User: The target is the small subunit of acetolactate synthase isozyme 2 from Marinobacter, possibly just one domain. The binder is an antibody Fv, numbered sequentially along each chain.

Target: MNQVIPSSTTTSNRHVLHCRMQSEPAGLERLCRVVRVRGFRIAGMSVESSGEHFDIALTLEGSRSISMLQSQLLKLHTVGEVVLGAQQARSVA

Starting binder: VH: EVQLQQSGAELVRAGSSVKMSCKASGYTFTSYIINWVKQRPGQGLEWIGYIYADNGVAKYNEKFKGKTTLTVDKSSSTAYMQLRSLTSEDSAVYFCARRSWLGKKPPLEYWGQGTTLTVSS VL: DIQMTQTTSSLSASLGDRVTISCRASQDIGKNLNWYQQKPDGTVKLLIYYASKLHSGVPSRFSGSGSGTDYSLTISNLEQEDIATYFCQQTFYLPYTFGGGTKLEIK

Modelled complex:
């Protein structure tokens, strides 16, 4: 049943993606669905509520095009400033 | 008409701090991001960071973390950049530039005129 | 950090010429590539965004192309007002990074 624990499945691409979205019902669920539909696994997620917006950081695993994911997320008219950065996970005082 | 008016040239001593301004007009200030960019004479452009005008959340180029603080004053539609512990390496022209944070909008579509900073020993 | 390379730092051409300025990213940036013009007086304006989209008010003689890591700006029918330095910029990875610039002069 268990097909394989591939030794090489996650070595190529681990990403930290940041974005902002307008706070709306089911908005986070829709964002996560786009990520999953594009073939990425969410390994971590943080959400900060900031007035009428969410500031979101996602740790993603996947070997598919991260630039295509960014393009798809930007099609959500409540989502913006979708960028990649490893250094943004640093804790703040 | 969208306009970003930056504060005037500064001549300051090494080791001190300076705070320069970028006053926005002609649009809804809180709907946009203000970016800051450094240009040393005869050199290219470096991105310093940006700040959301609605809540003051900022993101920095790691190279400028500890050197810079970005803030906004919504009541005056003004963004500020403070540079501390100044050295001759900080002598440059500093630009502010606006972009929308939503969707696939043009990045850095309106720029201020720049503020020249000269750091003297 | 993503390095943006403009291998030609200075370019000289005649009025009416077609010139092409190249820009290479150190990794795929998904067409998140912008072109800026800086005039001799220091003023900066956006020309092209998302690799090929012409910004409002920019003459149609400017065009951009490319994908992945390789991008270019083409200026056709070169005019005197095109004397400037041209910078590429990627906006996919933080920190945002610029190319070193290509200075265009009219001979």
């Amino acid at each position: 049943m268990n097909q394989v624990i591939p030794s090489s499945t996650t070595t190529s691409n681990r990403h930290v993606l940041h974005c902002r979205m307008q706070s709306e019902p089911a908005g986070l669920e829709r964002l996560c669905r786009v990520v999953r539909v594009r073939g990425f696994r969410i390994a971590g997620m943080s959400v900060e509520s900031s007035g009428e917006h969410f500031d979101i950081a996602l740790t993603l695993e996947g070997s598919r095009s991260i630039s295509m994911l960014q393009s798809q997320l930007l099609k959500l008219h409540t989502v913006g400033e979708v960028v990649l950065g490893a250094q943004q996970a640093r804790s703040v005082a | 008409e969208v306009q970003l008016q930056q504060s005037g040239a500064e001549l300051v001593r090494a080791g001190s701090s300076v705070k320069m301004s970028c006053k926005a007009s002609g649009y809804t200030f809180t709907s946009y991001i203000i970016n800051w960019v450094k240009q040393r004479p005869g050199q290219g452009l470096e991105w310093i960071g940006y700040i959301y005008a609605d809540n003051g959340v900022a993101k920095y180029n790691e190279k400028f973390k500890g050197k810079t603080t970005l803030t906004v004053d919504k009541s005056s539609s003004t963004a500020y950049m403070q540079l501390r512990s100044l050295t001759s390496e900080d002598s440059a022209v500093y630009f502010c530039a606006r972009r929308s944070w939503l969707g696939k909008k043009p990045p850095l579509e309106y720029w201020g005129q720049g503020t020249t900073l000269t750091v003297s020993s | 950090d993503i390095q943006m390379t403009q291998t030609t730092s200075s370019l000289s051409a005649s009025l009416g010429d077609r010139v092409t300025i190249s820009c290479r990213a150190s990794q795929d940036i998904g067409k998140n590539l912008n072109w800026y013009q800086q005039k001799p007086d220091g003023t900066v304006k956006l020309l092209i965004y998302y690799a090929s989209k012409l910004h409002s008010g920019v003459p149609s003689r400017f065009s951009g192309s490319g994908s992945g890591t390789d991008y270019s700006l083409t200026i056709s029918n070169l005019e005197q007002e095109d004397i400037a330095t041209y910078f590429c910029q990627q906006t996919f990875y933080l920190p945002y990074t610029f190319g070193g610039g290509t200075k265009l002069e009219i001979k």

Where does it sit?

Model: It covers target strands carrying Arg20, Glu81 and Val83, and a helix carrying Ser67 and Gln70. All structures and binding outcomes here come from modeling, not measurement.

User: How would you classify the effect of tryptophan in place of heavy-chain Ile33, with valines in place of light-chain Phe92 and Tyr93 and isoleucine in place of light-chain Leu94?

Model: Predicted binding is greatly decreased, and no reliable pose emerges. The three original light-chain residues pack around target Val83 and Leu84, and two form backbone hydrogen bonds with Leu84. Beta-branched replacements may fit poorly, or tryptophan may crowd target Glu81, which Ile33 grazes.

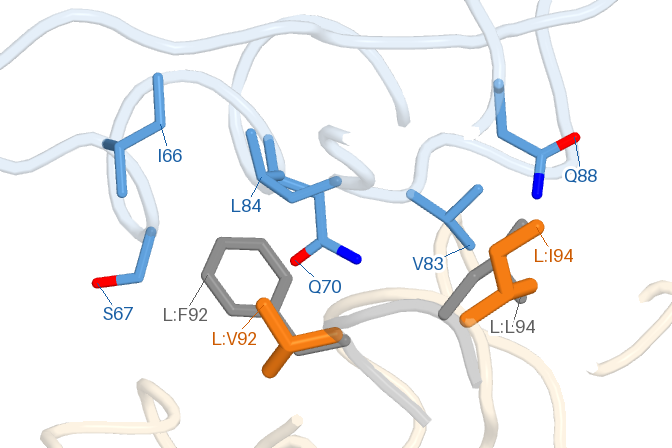
Light-chain Val92 and Ile94 are overlaid on the earlier pose near target Gln70, Val83 and Leu84, with old side chains gray, new ones orange and target residues blue. Each close-up shows one of several predicted models, with close polar atoms joined by dashes; the discussion ignores those that don't recur across predictions.

User: What's the effect of aspartate in place of light-chain Tyr96?

Model: Negative, strongly so in the prediction, with no dependable pose. Tyrosine hydrogen-bonds to target Glu81 and rests on target Val83. Aspartate probably sacrifices that packing and repels the glutamate.

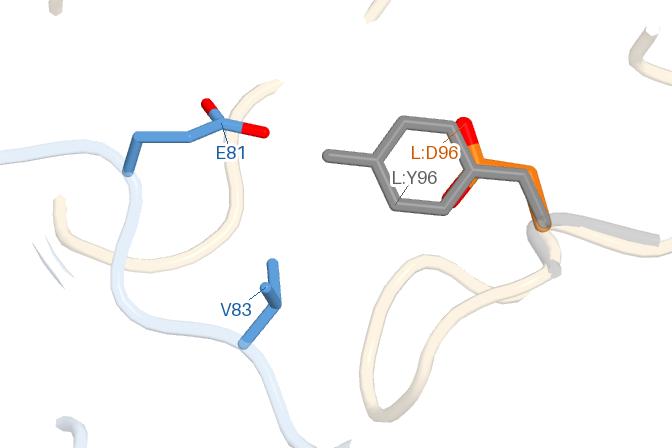
Aspartate in place of light-chain Tyr96 is overlaid on the earlier pose beside target Glu81 and Val83.

User: Does leucine in place of light-chain Phe92 improve binding, or is it a liability?

Model: It improves predicted binding, and this variant becomes the parent sequence. Leucine keeps the packing on target Ser67, Gln70 and Leu84 and the backbone bond to Leu84, but leaves target Ile66. The contacts alone don't explain the gain.

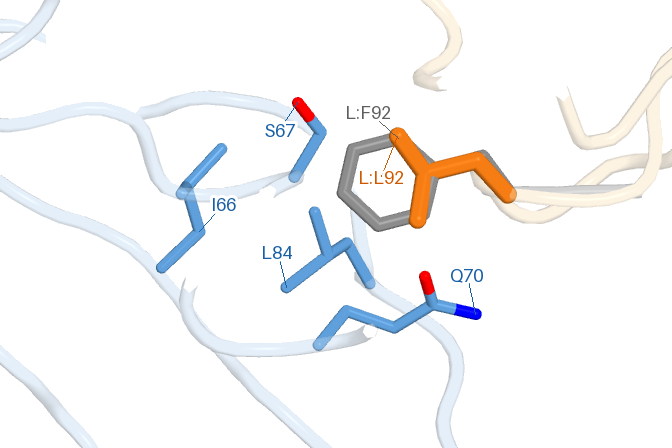
Leucine replaces light-chain Phe92 near target Ile66, Ser67, Gln70 and Leu84.

User: Does arginine in place of heavy-chain Tyr50, with phenylalanine in place of light-chain Tyr96, enhance binding?

Model: Yes, it enhances modeled binding, and both changes enter the parent sequence. Each tyrosine hydrogen-bonds to target Glu81. Now Arg50 forms a salt bridge with it, heavy-chain Tyr52 adds a hydrogen bond, and Phe96 still covers target Val83. Charge pairing plausibly helps, though neither change is tested alone.

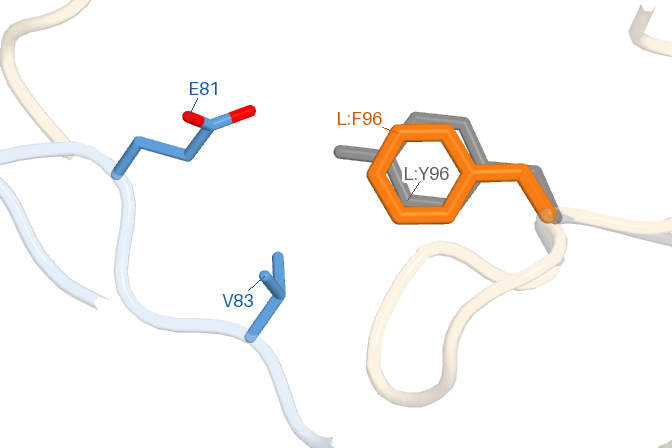
Phenylalanine replaces light-chain Tyr96 beside target Glu81 and Val83.

User: How would you classify glycine in place of light-chain Asp28, with leucine in place of light-chain Tyr50?

Model: Predicted binding is decreased. Asp28 hydrogen-bonds to target Ser67 and Tyr50 brushes target Ser71, while neither replacement holds a contact. The lost hydrogen bond is the likelier cause.

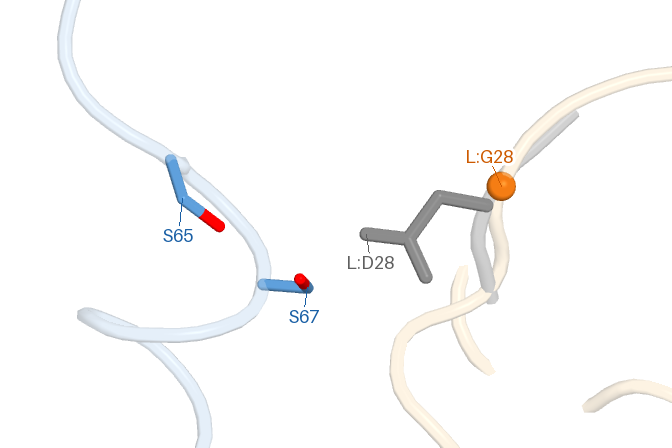
Glycine replaces light-chain Asp28 near target Ser65 and Ser67.

User: What's the effect of proline in place of heavy-chain Tyr52, methionine in place of heavy-chain Leu102, glutamate in place of light-chain Asp28 and alanine in place of light-chain Leu92?

Model: Strongly negative in the model. Proline still touches target Arg20 but loses tyrosine's contacts with target Asp55 and Glu81. Methionine drops a faint contact, and glutamate only skims target Ser67. Alanine's backbone bonds to target Gln70 and Leu84, but leucine's packing disappears. Any of these losses could contribute.

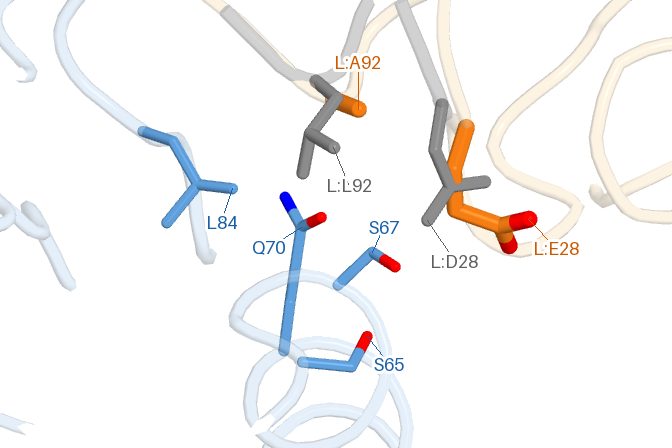
Light-chain Ala92 and Glu28 appear with target Ser65, Ser67, Gln70 and Leu84.

User: Is phenylalanine in place of heavy-chain Trp101, with leucine in place of light-chain Tyr50, an improvement or a liability?

Model: Neither; it's predicted to be about neutral, so the parent sequence stays. Phenylalanine gives up target Met21, Gln22 and Gly80, but keeps the packing on target Arg20 and His53 and the backbone bond to target Glu81. A smaller ring seems sufficient. Leu50 again makes no lasting contact, which points further toward Asp28 in the earlier pairing.

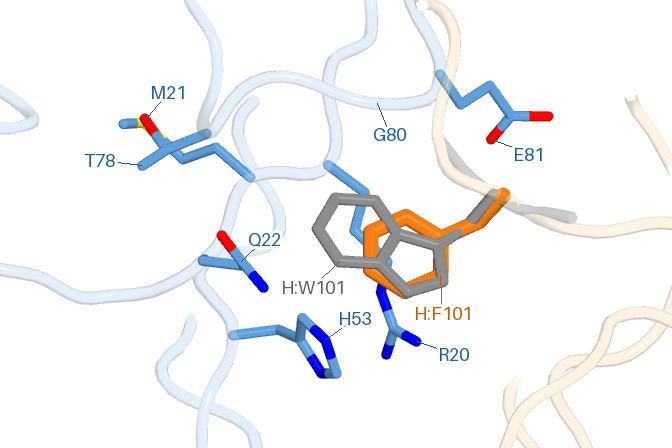
Phenylalanine replaces heavy-chain Trp101 near target Arg20, Gln22 and His53.

User: Does serine in place of heavy-chain Arg99 enhance binding?

Model: No, it sharply reduces predicted binding. Arg99 bridges to target Glu81 in the starting design but only grazes it in the parent sequence. With serine, that touch vanishes, along with heavy-chain Trp101's backbone bond to Glu81 and the contacts of heavy-chain Tyr52 and Asn55 with target Asp55. Arginine may support the surrounding loops or supply useful charge.

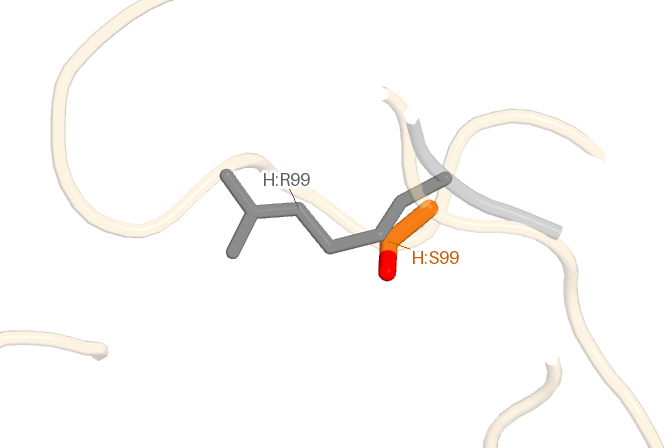
Serine replaces heavy-chain Arg99, with the old binder overlaid on the new pose and no target residue close enough to draw.

User: How would you classify histidine in place of heavy-chain Asn55, glutamine in place of heavy-chain Arg99, threonine in place of heavy-chain Leu102 and phenylalanine in place of light-chain Leu92?

Model: Computed binding is greatly decreased. Histidine loses a hydrogen bond to target Ser50, threonine loses a faint contact, and phenylalanine reverses an earlier gain. Glutamine does hydrogen-bond to target Glu81, and heavy-chain Lys104 reaches the target backbone, but heavy-chain Trp101 again loses its backbone bond. This fits a supporting role for Arg99 without isolating it.

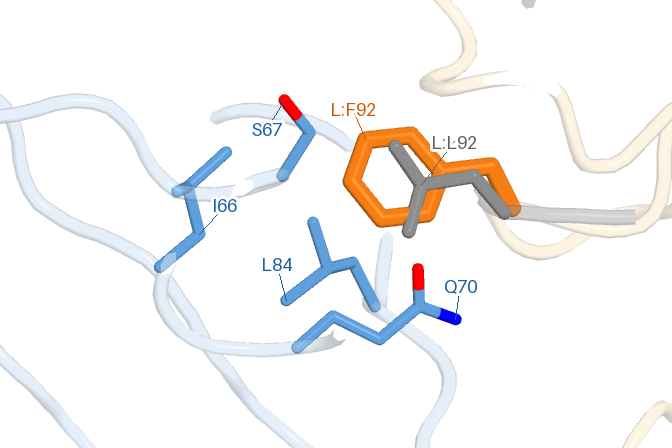
Phenylalanine replaces light-chain Leu92 near target Ile66, Ser67, Gln70 and Leu84.

User: What's the effect of tyrosine in place of heavy-chain Trp101?

Model: Neutral, roughly, as predicted, so the change isn't kept. Tyrosine covers less surface but still lies against target Arg20 and His53, adding hydrogen bonds to Arg20 and the backbone of target Gly80. This spot appears to accept several aromatic rings.

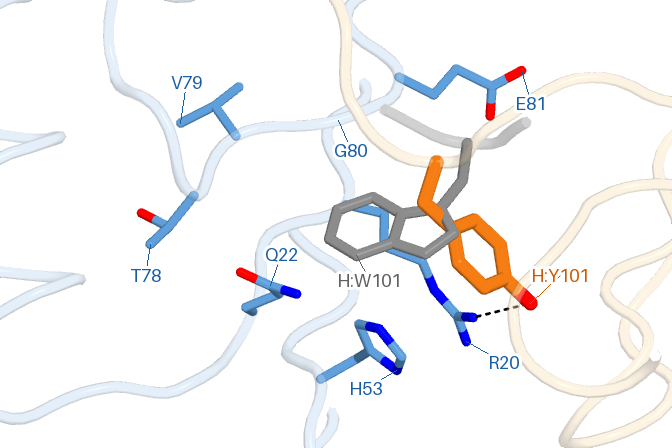
Tyrosine replaces heavy-chain Trp101 near target Arg20, His53, Gly80 and Glu81.

User: Does leucine in place of light-chain Gln27 help binding, or is it a liability?

Model: Neither; modeled binding stays about level, and Gln27 remains. Neither side chain engages the target consistently, which probably explains the indifference.

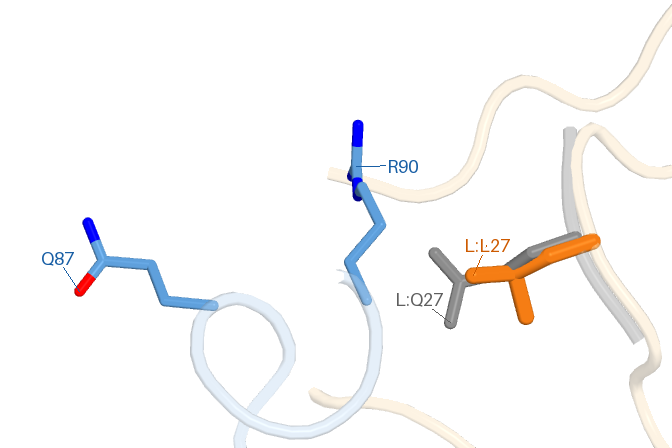
Leucine replaces light-chain Gln27, shown with target Gln87 and Arg90.

User: Is binding enhanced by methionine in place of heavy-chain Tyr52, glutamine in place of heavy-chain Asp54, tyrosine in place of heavy-chain Lys104 and tryptophan in place of light-chain Tyr93?

Model: No, predicted binding falls steeply, and the pose is too uncertain to read. The changes remove Asp54's salt bridge with target Arg20 and Tyr52's hydrogen bond to target Glu81. They also put larger rings where Tyr93 meets target Leu84 and Lys104 brushes the target helix. Their separate effects are unknown.

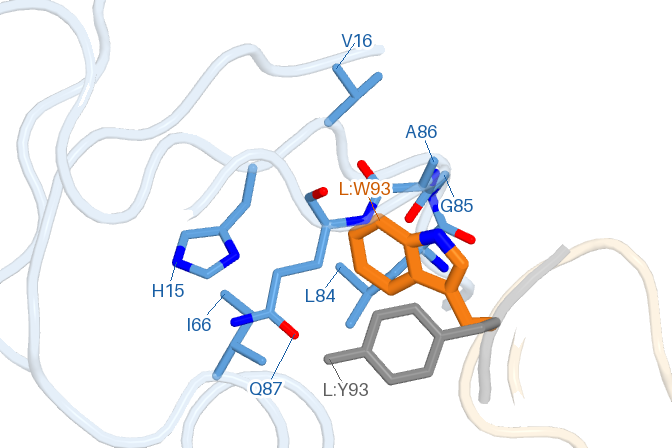
Tryptophan in place of light-chain Tyr93 is overlaid on the earlier pose near target Ile66, Leu84 and Gln87.

User: How would you classify four heavy-chain changes: alanine in place of Ile33, phenylalanine in place of Trp101, lysine in place of Gly103 and serine in place of Leu108?

Model: Predicted binding is increased, and all four join the parent sequence. Where glycine only skims the target, lysine hydrogen-bonds to the backbone of target Leu74 and Leu76. Exposed carbonyls at a helix end suit a positive charge, making lysine a plausible but unproven contributor. Phe101 stays on target Arg20 and His53, though without the backbone bond to target Glu81. Ala33 and Ser108 make no persistent contact.

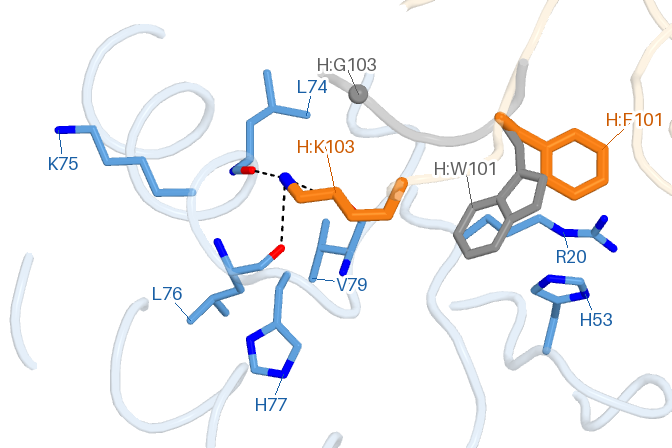
Heavy-chain Phe101 and Lys103 appear with target Arg20, His53, Leu74 and Leu76.

User: What's the effect of glycine in place of light-chain Leu94?

Model: Negative, by the prediction. The backbone bond to target Leu84 survives, but packing on target Val83 goes, as does heavy-chain Arg50's salt bridge with target Glu81. Leucine's bulk may steady this whole region.

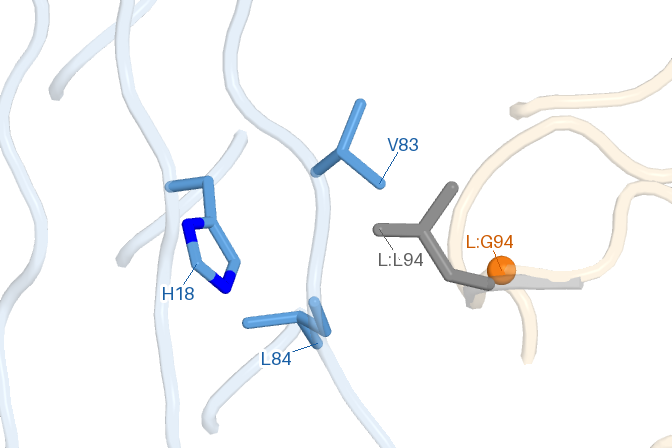
Glycine replaces light-chain Leu94 near target His18, Val83 and Leu84.

User: Is arginine in place of light-chain Gly30 an improvement or a liability?

Model: It's a large predicted liability. Glycine just touches target Ser67. Arginine packs against it and target Met68, but light-chain Asp28 and Asn32 lose their hydrogen bonds to target Ser67 and Gln70. The long side chain probably displaces the loop.

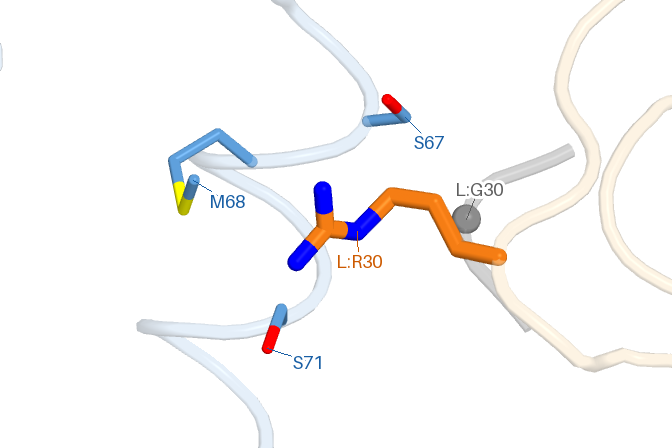
Arginine replaces light-chain Gly30 near target Ser67, Met68 and Ser71.

User: Which design comes out best overall?

Model: The one with heavy-chain Ala33, Arg50, Phe101, Lys103 and Ser108, plus light-chain Leu92 and Phe96. It has a confidently modeled interface and is predicted to bind far better than the start.

Sequence: VH: EVQLQQSGAELVRAGSSVKMSCKASGYTFTSYAINWVKQRPGQGLEWIGRIYADNGVAKYNEKFKGKTTLTVDKSSSTAYMQLRSLTSEDSAVYFCARRSFLKKKPPSEYWGQGTTLTVSS VL: DIQMTQTTSSLSASLGDRVTISCRASQDIGKNLNWYQQKPDGTVKLLIYYASKLHSGVPSRFSGSGSGTDYSLTISNLEQEDIATYFCQQTLYLPFTFGGGTKLEIK

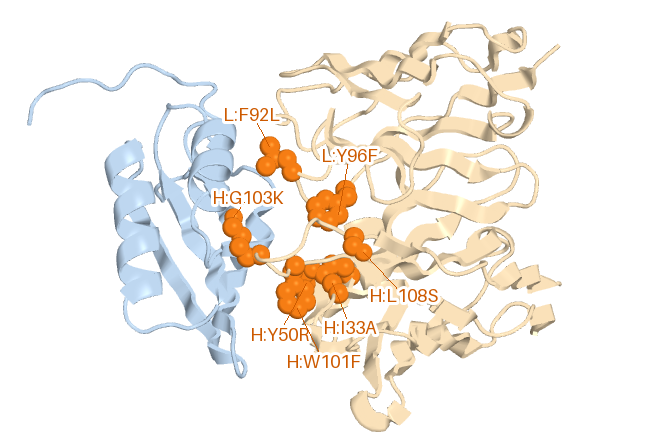
The whole final complex shows the target in pale blue, the binder in pale orange and side chains that differ from the start as orange spheres.

User: What does this target want from a binder?

Model: The predictions favor arginine at heavy-chain 50 and tyrosine at heavy-chain 52 around target Glu81, with heavy-chain Arg99 retained nearby. Target Arg20 and His53 suit an aromatic ring at heavy-chain 101 and aspartate at heavy-chain 54. The target's helix end accepts lysine at heavy-chain 103, though several of these preferences rest on combined changes.

Target Val83 and Leu84 favor hydrophobic cover from light-chain Leu92, Tyr93, Leu94 and Phe96, with backbone bonds to Leu84. Target Ser67 and Gln70 suit short polar partners, light-chain Asp28 and Asn32.

The predictions argue against an acid at light-chain 96, a long side chain such as arginine at light-chain 30, and shrinking light-chain Leu94 or heavy-chain Arg99.